User: The target is lipid A deacylase from Brachymonas: MHSPSLPTGQLRKAFLAALTFTGFTSSACAFDAGIVAGPAVDGDVSKAGIVLGWDHPGEPLWQGKKWHLGLRHEASVSQWLVKQHKDVVEVGYSPVLRLYRNAPPEQGRFFAEASIGLRLLSRTQVTADKNVSSAFQFSDMLGMGYQWGRDAQHTVGLRYQHISNAGIKKPNPGMDFGVLYYQHRF

The starting minibinder is: MSKKEKKKKKKEKALKKKLKKNPGFMWFIEQLAGDLSLQAGFNYDEEFKSQLAEAFAKIFVELDE

In silico complex, binder last:
């Protein structure tokens, strides 16, 4: 008995759609790797980490005459360097919306970006005086940067990052970081 | 409504539709709506999220003029 519900063409289309949604198509899915570092606003904590990222494949979310909006996926691991010598490990995922100013292919392009993502911390008592209560945290980011190179190989930027549990658990003092980053696309 | 205003509203409506179809954009909207709801002490629904998406579409159309 044949299965009439999945002709060969529809099965191939469904498989390709699934790969496109996950962003793991071969030559269309370029990964970048980067480093990030910067101090907390309070000054008792600094962070440094690595970020693996990739652009969501396919067309931009929006392509205007002057601007276009892209979506990125970022997975990160960072270490918080605390003056009291107990470090915190941060892991996370952030979907990032980037609004690019259109530019000719041979020029670099400026962008602004925003993200609301997720973080897990290895401890909740961050400093002697600060307890963030939950290992689970939200990551709110606003930033700007510049991307250049023949295949958009290079990106630098700066971000303000606010990490908090959004009041799910008290106390919720939050952590604010100012970071610089560099990303290299393979 | 003038011809210019009708054209602008048409662009906004089309962009709102396109943005709402994108799961990544709607993740952002969902988290934003949730944060606002917790801070301001209200419940949100699908209409509120649609209004947020509409606001972004209006901003993007305006920036691109």
């Amino acid at each position: 008995m044949h299965s009439p519900s999945l002709p060969t063409g529809q099965l191939r289309k469904a498989f390709l759609a699934a790969l496109t949604f996950t962003g793991f198509t071969s030559s269309a899915c370029a990964f970048d790797a980067g480093i990030v570092a910067g101090p907390a606003v309070d000054g008792d904590v600094s962070k440094a980490g690595i970020v693996l990222g990739w652009d969501h494949p396919g067309e931009p979310l929006w392509q205007g005459k002057k601007w276009h909006l892209g979506l990125r996926h970022e997975a990160s691991v960072s270490q918080w360097l605390v003056k009291q010598h107990k470090d915190v490990v941060e892991v996370g995922y952030s979907p990032v919306l980037r609004l690019y100013r259109n530019a000719p292919p041979e020029q670099g392009r400026f962008f602004a970006e925003a993200s609301i993502g997720l973080r897990l911390l290895s401890r909740t008592q961050v400093t002697a005086d600060k307890n963030v209560s939950s290992a689970f945290q939200f990551s709110d980011m606003l930033g700007m940067g510049y991307q250049w190179g023949r295949d958009a190989q290079h990106t630098v930027g700066l971000r303000y990052q606010h990490i908090s549990n959004a009041g799910i658990k008290k106390p919720n003092p939050g952590m604010d970081f100012g970071v610089l980053y560099y990303q290299h696309r393979f | 409504m003038s011809k210019k205003e009708k054209k602008k509203k048409k662009k906004e409506k089309a962009l709102k539709k396109k943005l709402k179809k994108n799961p990544g954009f709607m993740w952002f909207i969902e988290q934003l709506a949730g944060d606002l709801s917790l801070q301001a002490g209200f419940n949100y629904d699908e209409e509120f999220k649609s209004q947020l998406a509409e606001a972004f579409a209006k901003i993007f159309v305006e920036l691109d003029e």

How does it sit on the target?

Expert: All structures and binding outcomes here are computational estimates, and none has been measured. The binder has three helices. On the second, F25, W27, F28 and Q31 lie against a nonpolar strand surface that includes target P95, L97 and I116, while binder D35 sits near the like-charged target D140. Binder L15, on the first helix, and F60, on the third, both meet target W62. Binder residues 63 to 65 hydrogen-bond with target K65, K66 and W67.

User: With that as the parent, what do N22Y and Q31R do?

Expert: They are predicted to be severely damaging. Binder loop position 22 still touches target L61, and position 31 still touches target I116. Arginine's charge may suit that nonpolar spot poorly, but the contacts do not explain so large a loss.

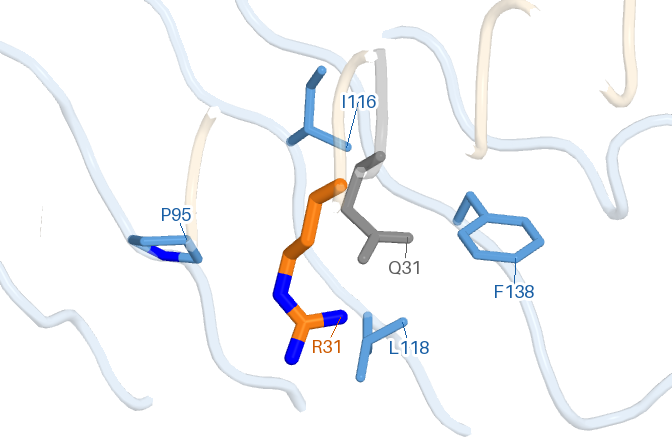
Q31R near target P95, I116 and F138, with the old side chain gray, the new one orange and target residues blue. The close-ups each come from a single predicted structure, whose polar contacts are dashed; the description keeps to bonds found in a majority of the models.

User: What about K18T, E62A and L63A?

Expert: The calculation strongly favors this mutant, which becomes the parent. Position 18 gives up a marginal contact, position 62 has no stable one either way, and A63 keeps the backbone hydrogen bond to target W67. The binder shifts, bringing its F25 against target L61 and L69 and letting its N22 bond to the L61 backbone. Shorter side chains may permit this reseating, though no single edit can be credited.

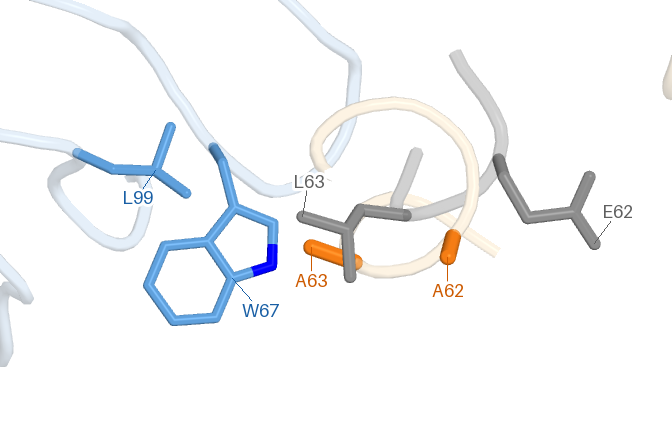
L63A and E62A with target W67 and L99.

User: How do W27N and D64V fare?

Expert: They are heavily disfavored, and the binder can no longer be placed reliably. In the parent, W27 lies against target H73, Y93 and P95, and binder D64 hydrogen-bonds to the target backbone from K65 to W67. Asparagine lacks the broad ring and valine's side chain cannot hydrogen-bond, so either edit could be responsible.

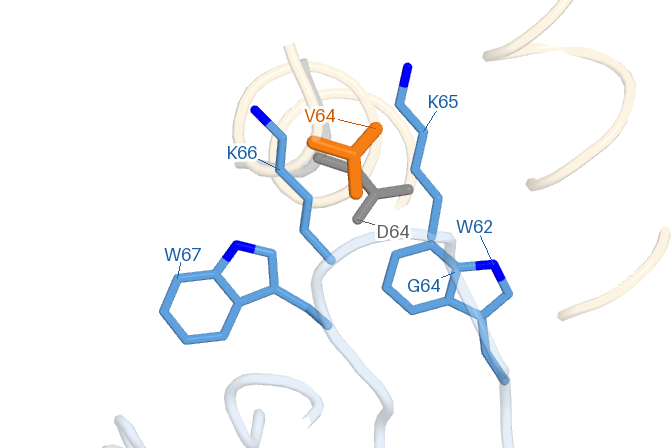
D64V laid onto the parent's pose, beside target W62 and G64 to W67.

User: And F28Y with F60L?

Expert: This pair is predicted to be advantageous and is carried forward. Y28 keeps the ring against target P95, L97 and I116, while binder L60 retains target W62 and L99 but leaves L69. Neither gains a contact, so the reason is unclear.

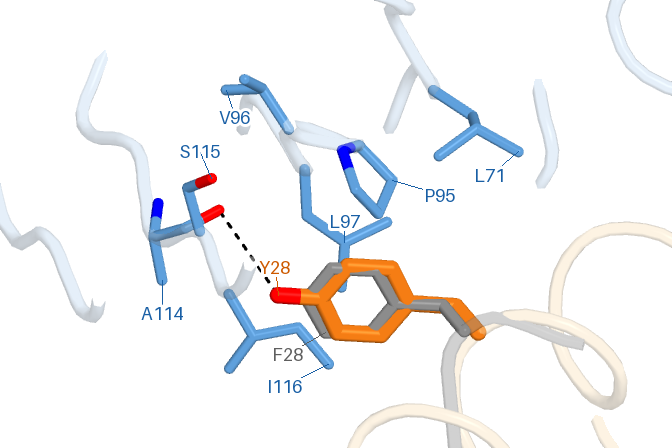
F28Y among target P95, L97 and I116.

User: What happens with L15A and G24A?

Expert: The calculation favors them, making this the new parent. A15 mostly withdraws from target W62, whereas binder A24 rests on target H56 where glycine had only glancing contacts. Binder Y28 gains a hydrogen bond to the target I116 backbone, and binder N22 loses its own to target L61. Alanine may also steady the second helix better than glycine.

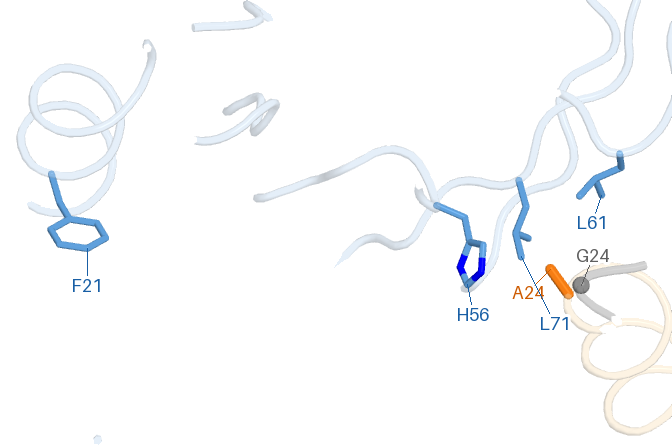
G24A beside target H56, L61 and L71.

User: Suppose the edits are N22S, Y28F and L38I?

Expert: They are predicted to be tolerated, with no clear gain, so the parent stays. S22 loosens from target L61, and binder F28 keeps its packing without the hydrogen bond. Binder I38 reaches target L11 and I168 as well as F138. These changes may be minor or may cancel.

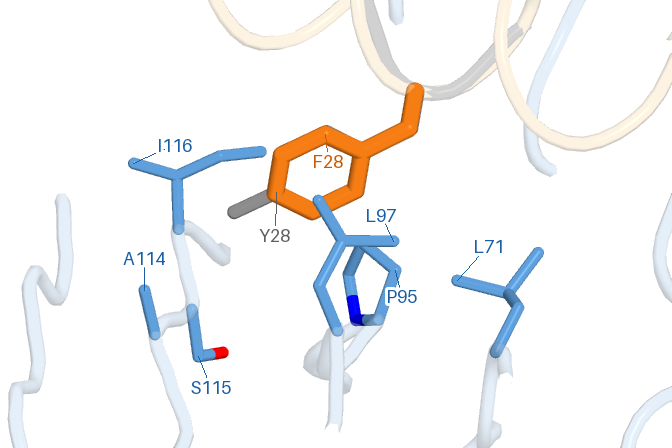
Y28F near target P95, L97 and I116, with the parent laid onto the new pose.

User: What of Q31V and D35H?

Expert: The calculation is indifferent, and neither is kept. V31 sits more fully on target I116. Binder H35 replaces the like-charge pairing with a hydrogen bond to target D140 and touches target I116 and F138. However, binder Q39 loses its bond to D140, perhaps offsetting those gains.

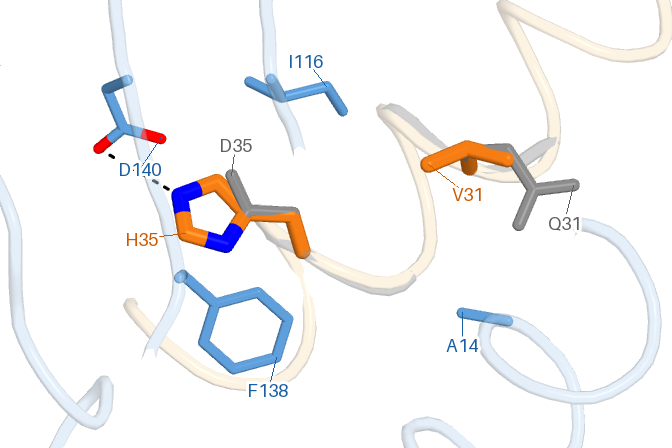
D35H and Q31V near target I116, F138 and D140, with the parent laid onto the new pose.

User: How about W27F and L60N?

Expert: Severe damage is predicted. The pose moves, F27 fails to hold target Y93 and P95, and binder Y28 loses its hydrogen bond. The polar binder N60 keeps target W62 but loses L99. Two hydrophobic patches are disturbed together, which probably explains the loss.

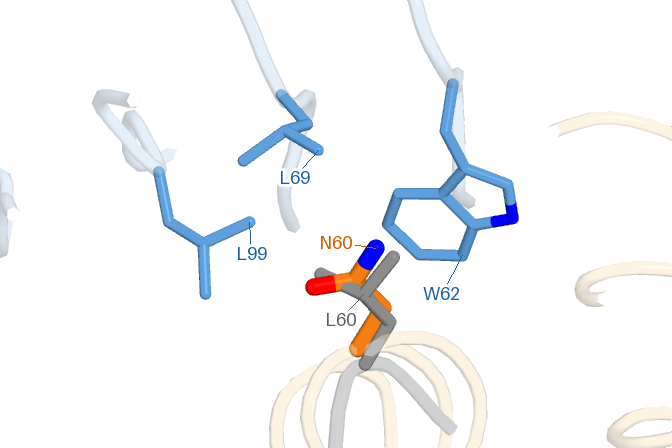
L60N with target W62, L69 and L99.

User: And Y28F with F42Y?

Expert: This mutant is predicted to be tolerated, leaving the parent in place. Loop position 42 makes no lasting contact with either ring. F28 still covers target P95, L97 and I116, suggesting that the ring matters more than tyrosine's hydrogen bond.

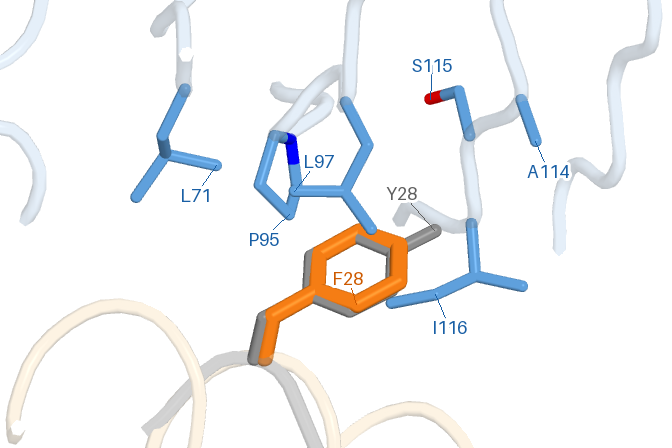
Y28F beside target P95, L97, S115 and I116.

User: What do D35S and L60F change?

Expert: They come out about neutral and are not retained. S35 removes the charge near target D140 and touches target F138, but binder Q39 again loses its bond. Binder F60 regains target L69. Position 60 appears to accept either leucine or phenylalanine.

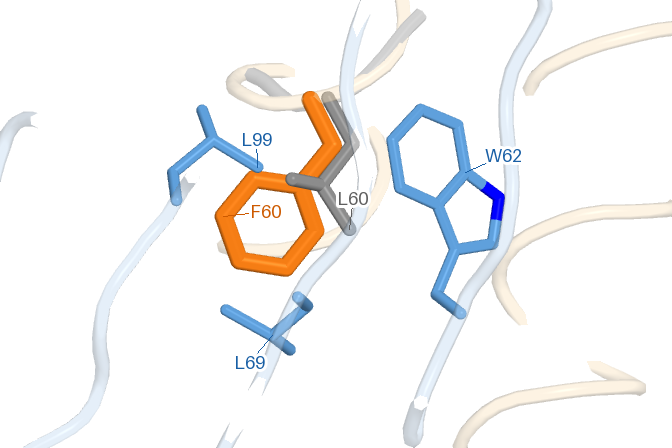
L60F against target W62, L69 and L99.

User: What about A24Y, L32I and F56L?

Expert: The calculation strongly disfavors them. Y24 still meets target H56 and binder I32 settles onto target I116, but position 56, on the third helix, largely lets go of target L97. Binder F25 and Y28 also lose their packing against target L69 and I116, respectively. Crowding at 24 or lost bulk at 56 could be the cause.

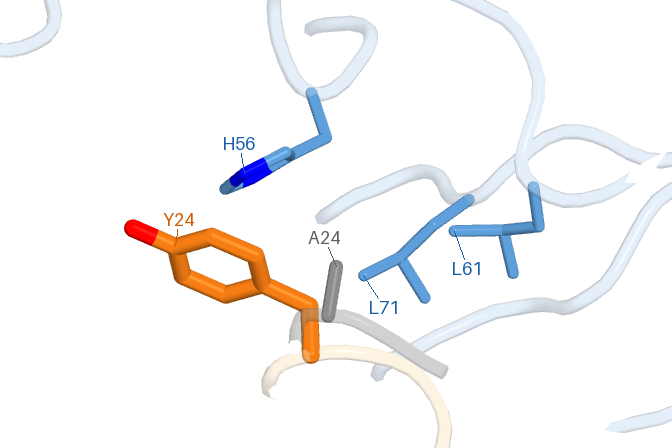
A24Y near target H56, L61 and L71.

User: How does a mutant with A15L, Y28T and D35L do?

Expert: It is predicted to be damaging. L15 regains target W62, and binder L35 trades the like-charge pairing for contact with target I116, L118 and F138. Yet binder T28 reaches only target L97, losing P95 and I116. Removing the ring plausibly outweighs the added packing.

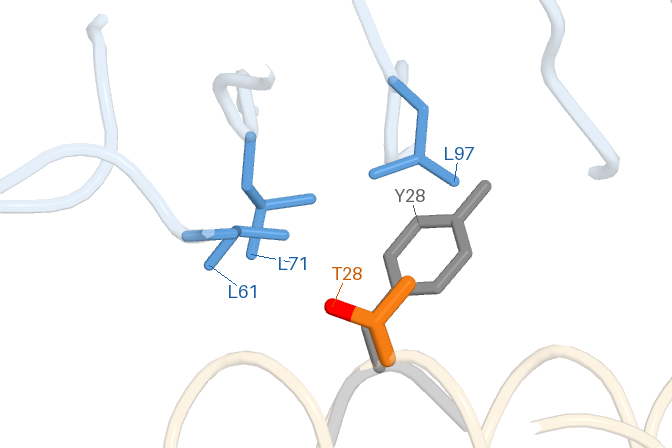
Y28T near target L61, L71 and L97, with the parent laid onto the new pose.

User: And A15S, F25Y and A63L?

Expert: These are sharply disfavored. S15 gains a hydrogen bond to target W62, and binder L63 keeps the backbone bond to target W67. Binder Y25, however, only grazes target L61 and L69. Its hydroxyl may fit badly among leucines, though restoring L63 could also contribute.

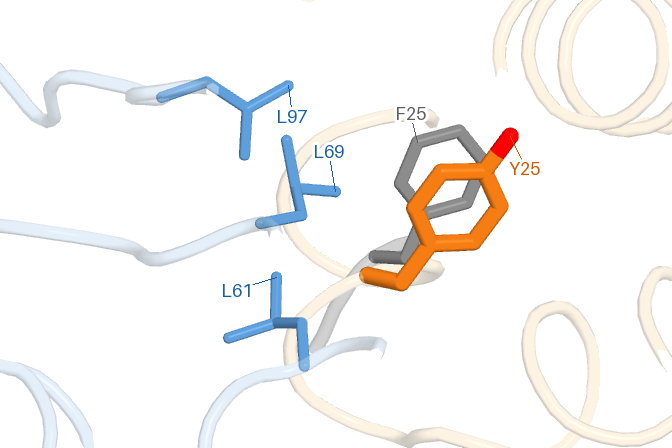
F25Y with target L61, L69 and L97.

User: What comes of F25I and D64R?

Expert: They are predicted to be highly damaging, with no dependable placement to inspect. Isoleucine removes the ring that lies on target L61 and L69. Arginine puts a long, positive hydrogen-bond donor where the short aspartate bonds to the target backbone, beside target K65 and K66. Either could unseat the binder.

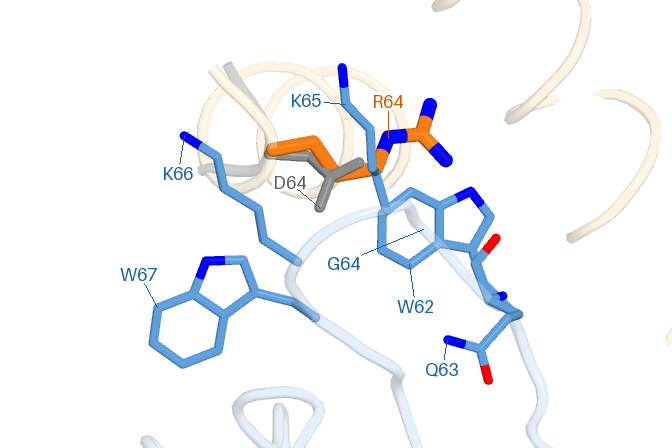
D64R laid onto the parent's pose, beside target W62 to W67.

User: How about A15L, F25Y and Y28K?

Expert: The calculation disfavors this mutant by a wide margin, and its pose is too uncertain to give contacts. Lysine would bring charge to target P95, L97 and I116, where the parent places a ring, and binder Y25 would add polarity beside target L61 and L69. Binder L15 seems less suspect, since it meets target W62 in earlier parents.

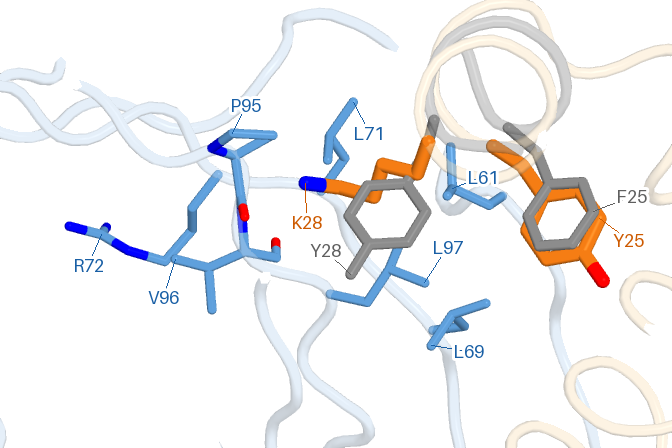
Y28K and F25Y laid onto the parent's pose, near target L61, L69, P95 and L97.

User: And A24M with F56Y?

Expert: This pair is predicted to be damaging. M24 touches target L71 as well as H56, and binder Y56 stays on target L97. The contacts offer no clear cause, though extra bulk at 24 or a hydroxyl at 56 might carry a cost.

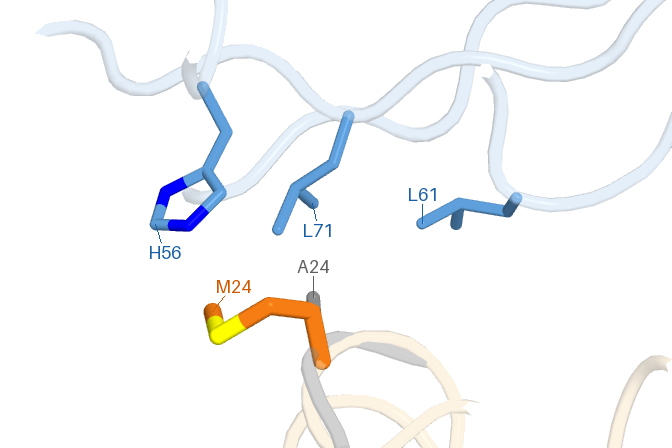
A24M beside target H56, L61 and L71.

User: Which design is best overall?

Expert: It is the parent carrying L15A, K18T, G24A, F28Y, F60L, E62A and L63A. The calculation strongly favors it over the start and models its interface confidently. Its sequence is: MSKKEKKKKKKEKAAKKTLKKNPAFMWYIEQLAGDLSLQAGFNYDEEFKSQLAEAFAKILVAADE

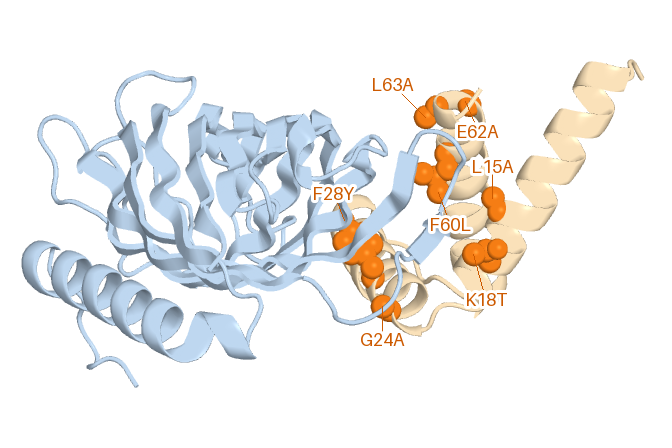
The final complex, with the target pale blue, the binder pale orange and side chains that differ from the start as orange spheres.

User: So what does this target want from a binder?

Expert: The predictions favor an aromatic face on the binder's second helix: F25 against target L61 and L69, W27 against target Y93 and P95, and tyrosine or phenylalanine at 28 against target P95, L97 and I116. On the third helix, they favor F56 against target L97, leucine or phenylalanine at 60 against target W62 and L99, and D64 bonding to the target backbone from K65 to W67. Small side chains at binder positions 15, 18, 24, 62 and 63 accompany the gains.

Mutants that remove the rings at binder 25, 27, 28 or 56, put positive charge at 28 or 31, add polarity at 25, 56 or 60, enlarge A24 or replace D64 are disfavored. Removing the charge at binder 35 brings no predicted net gain. Because every mutant combines edits, these preferences for individual positions remain inferences.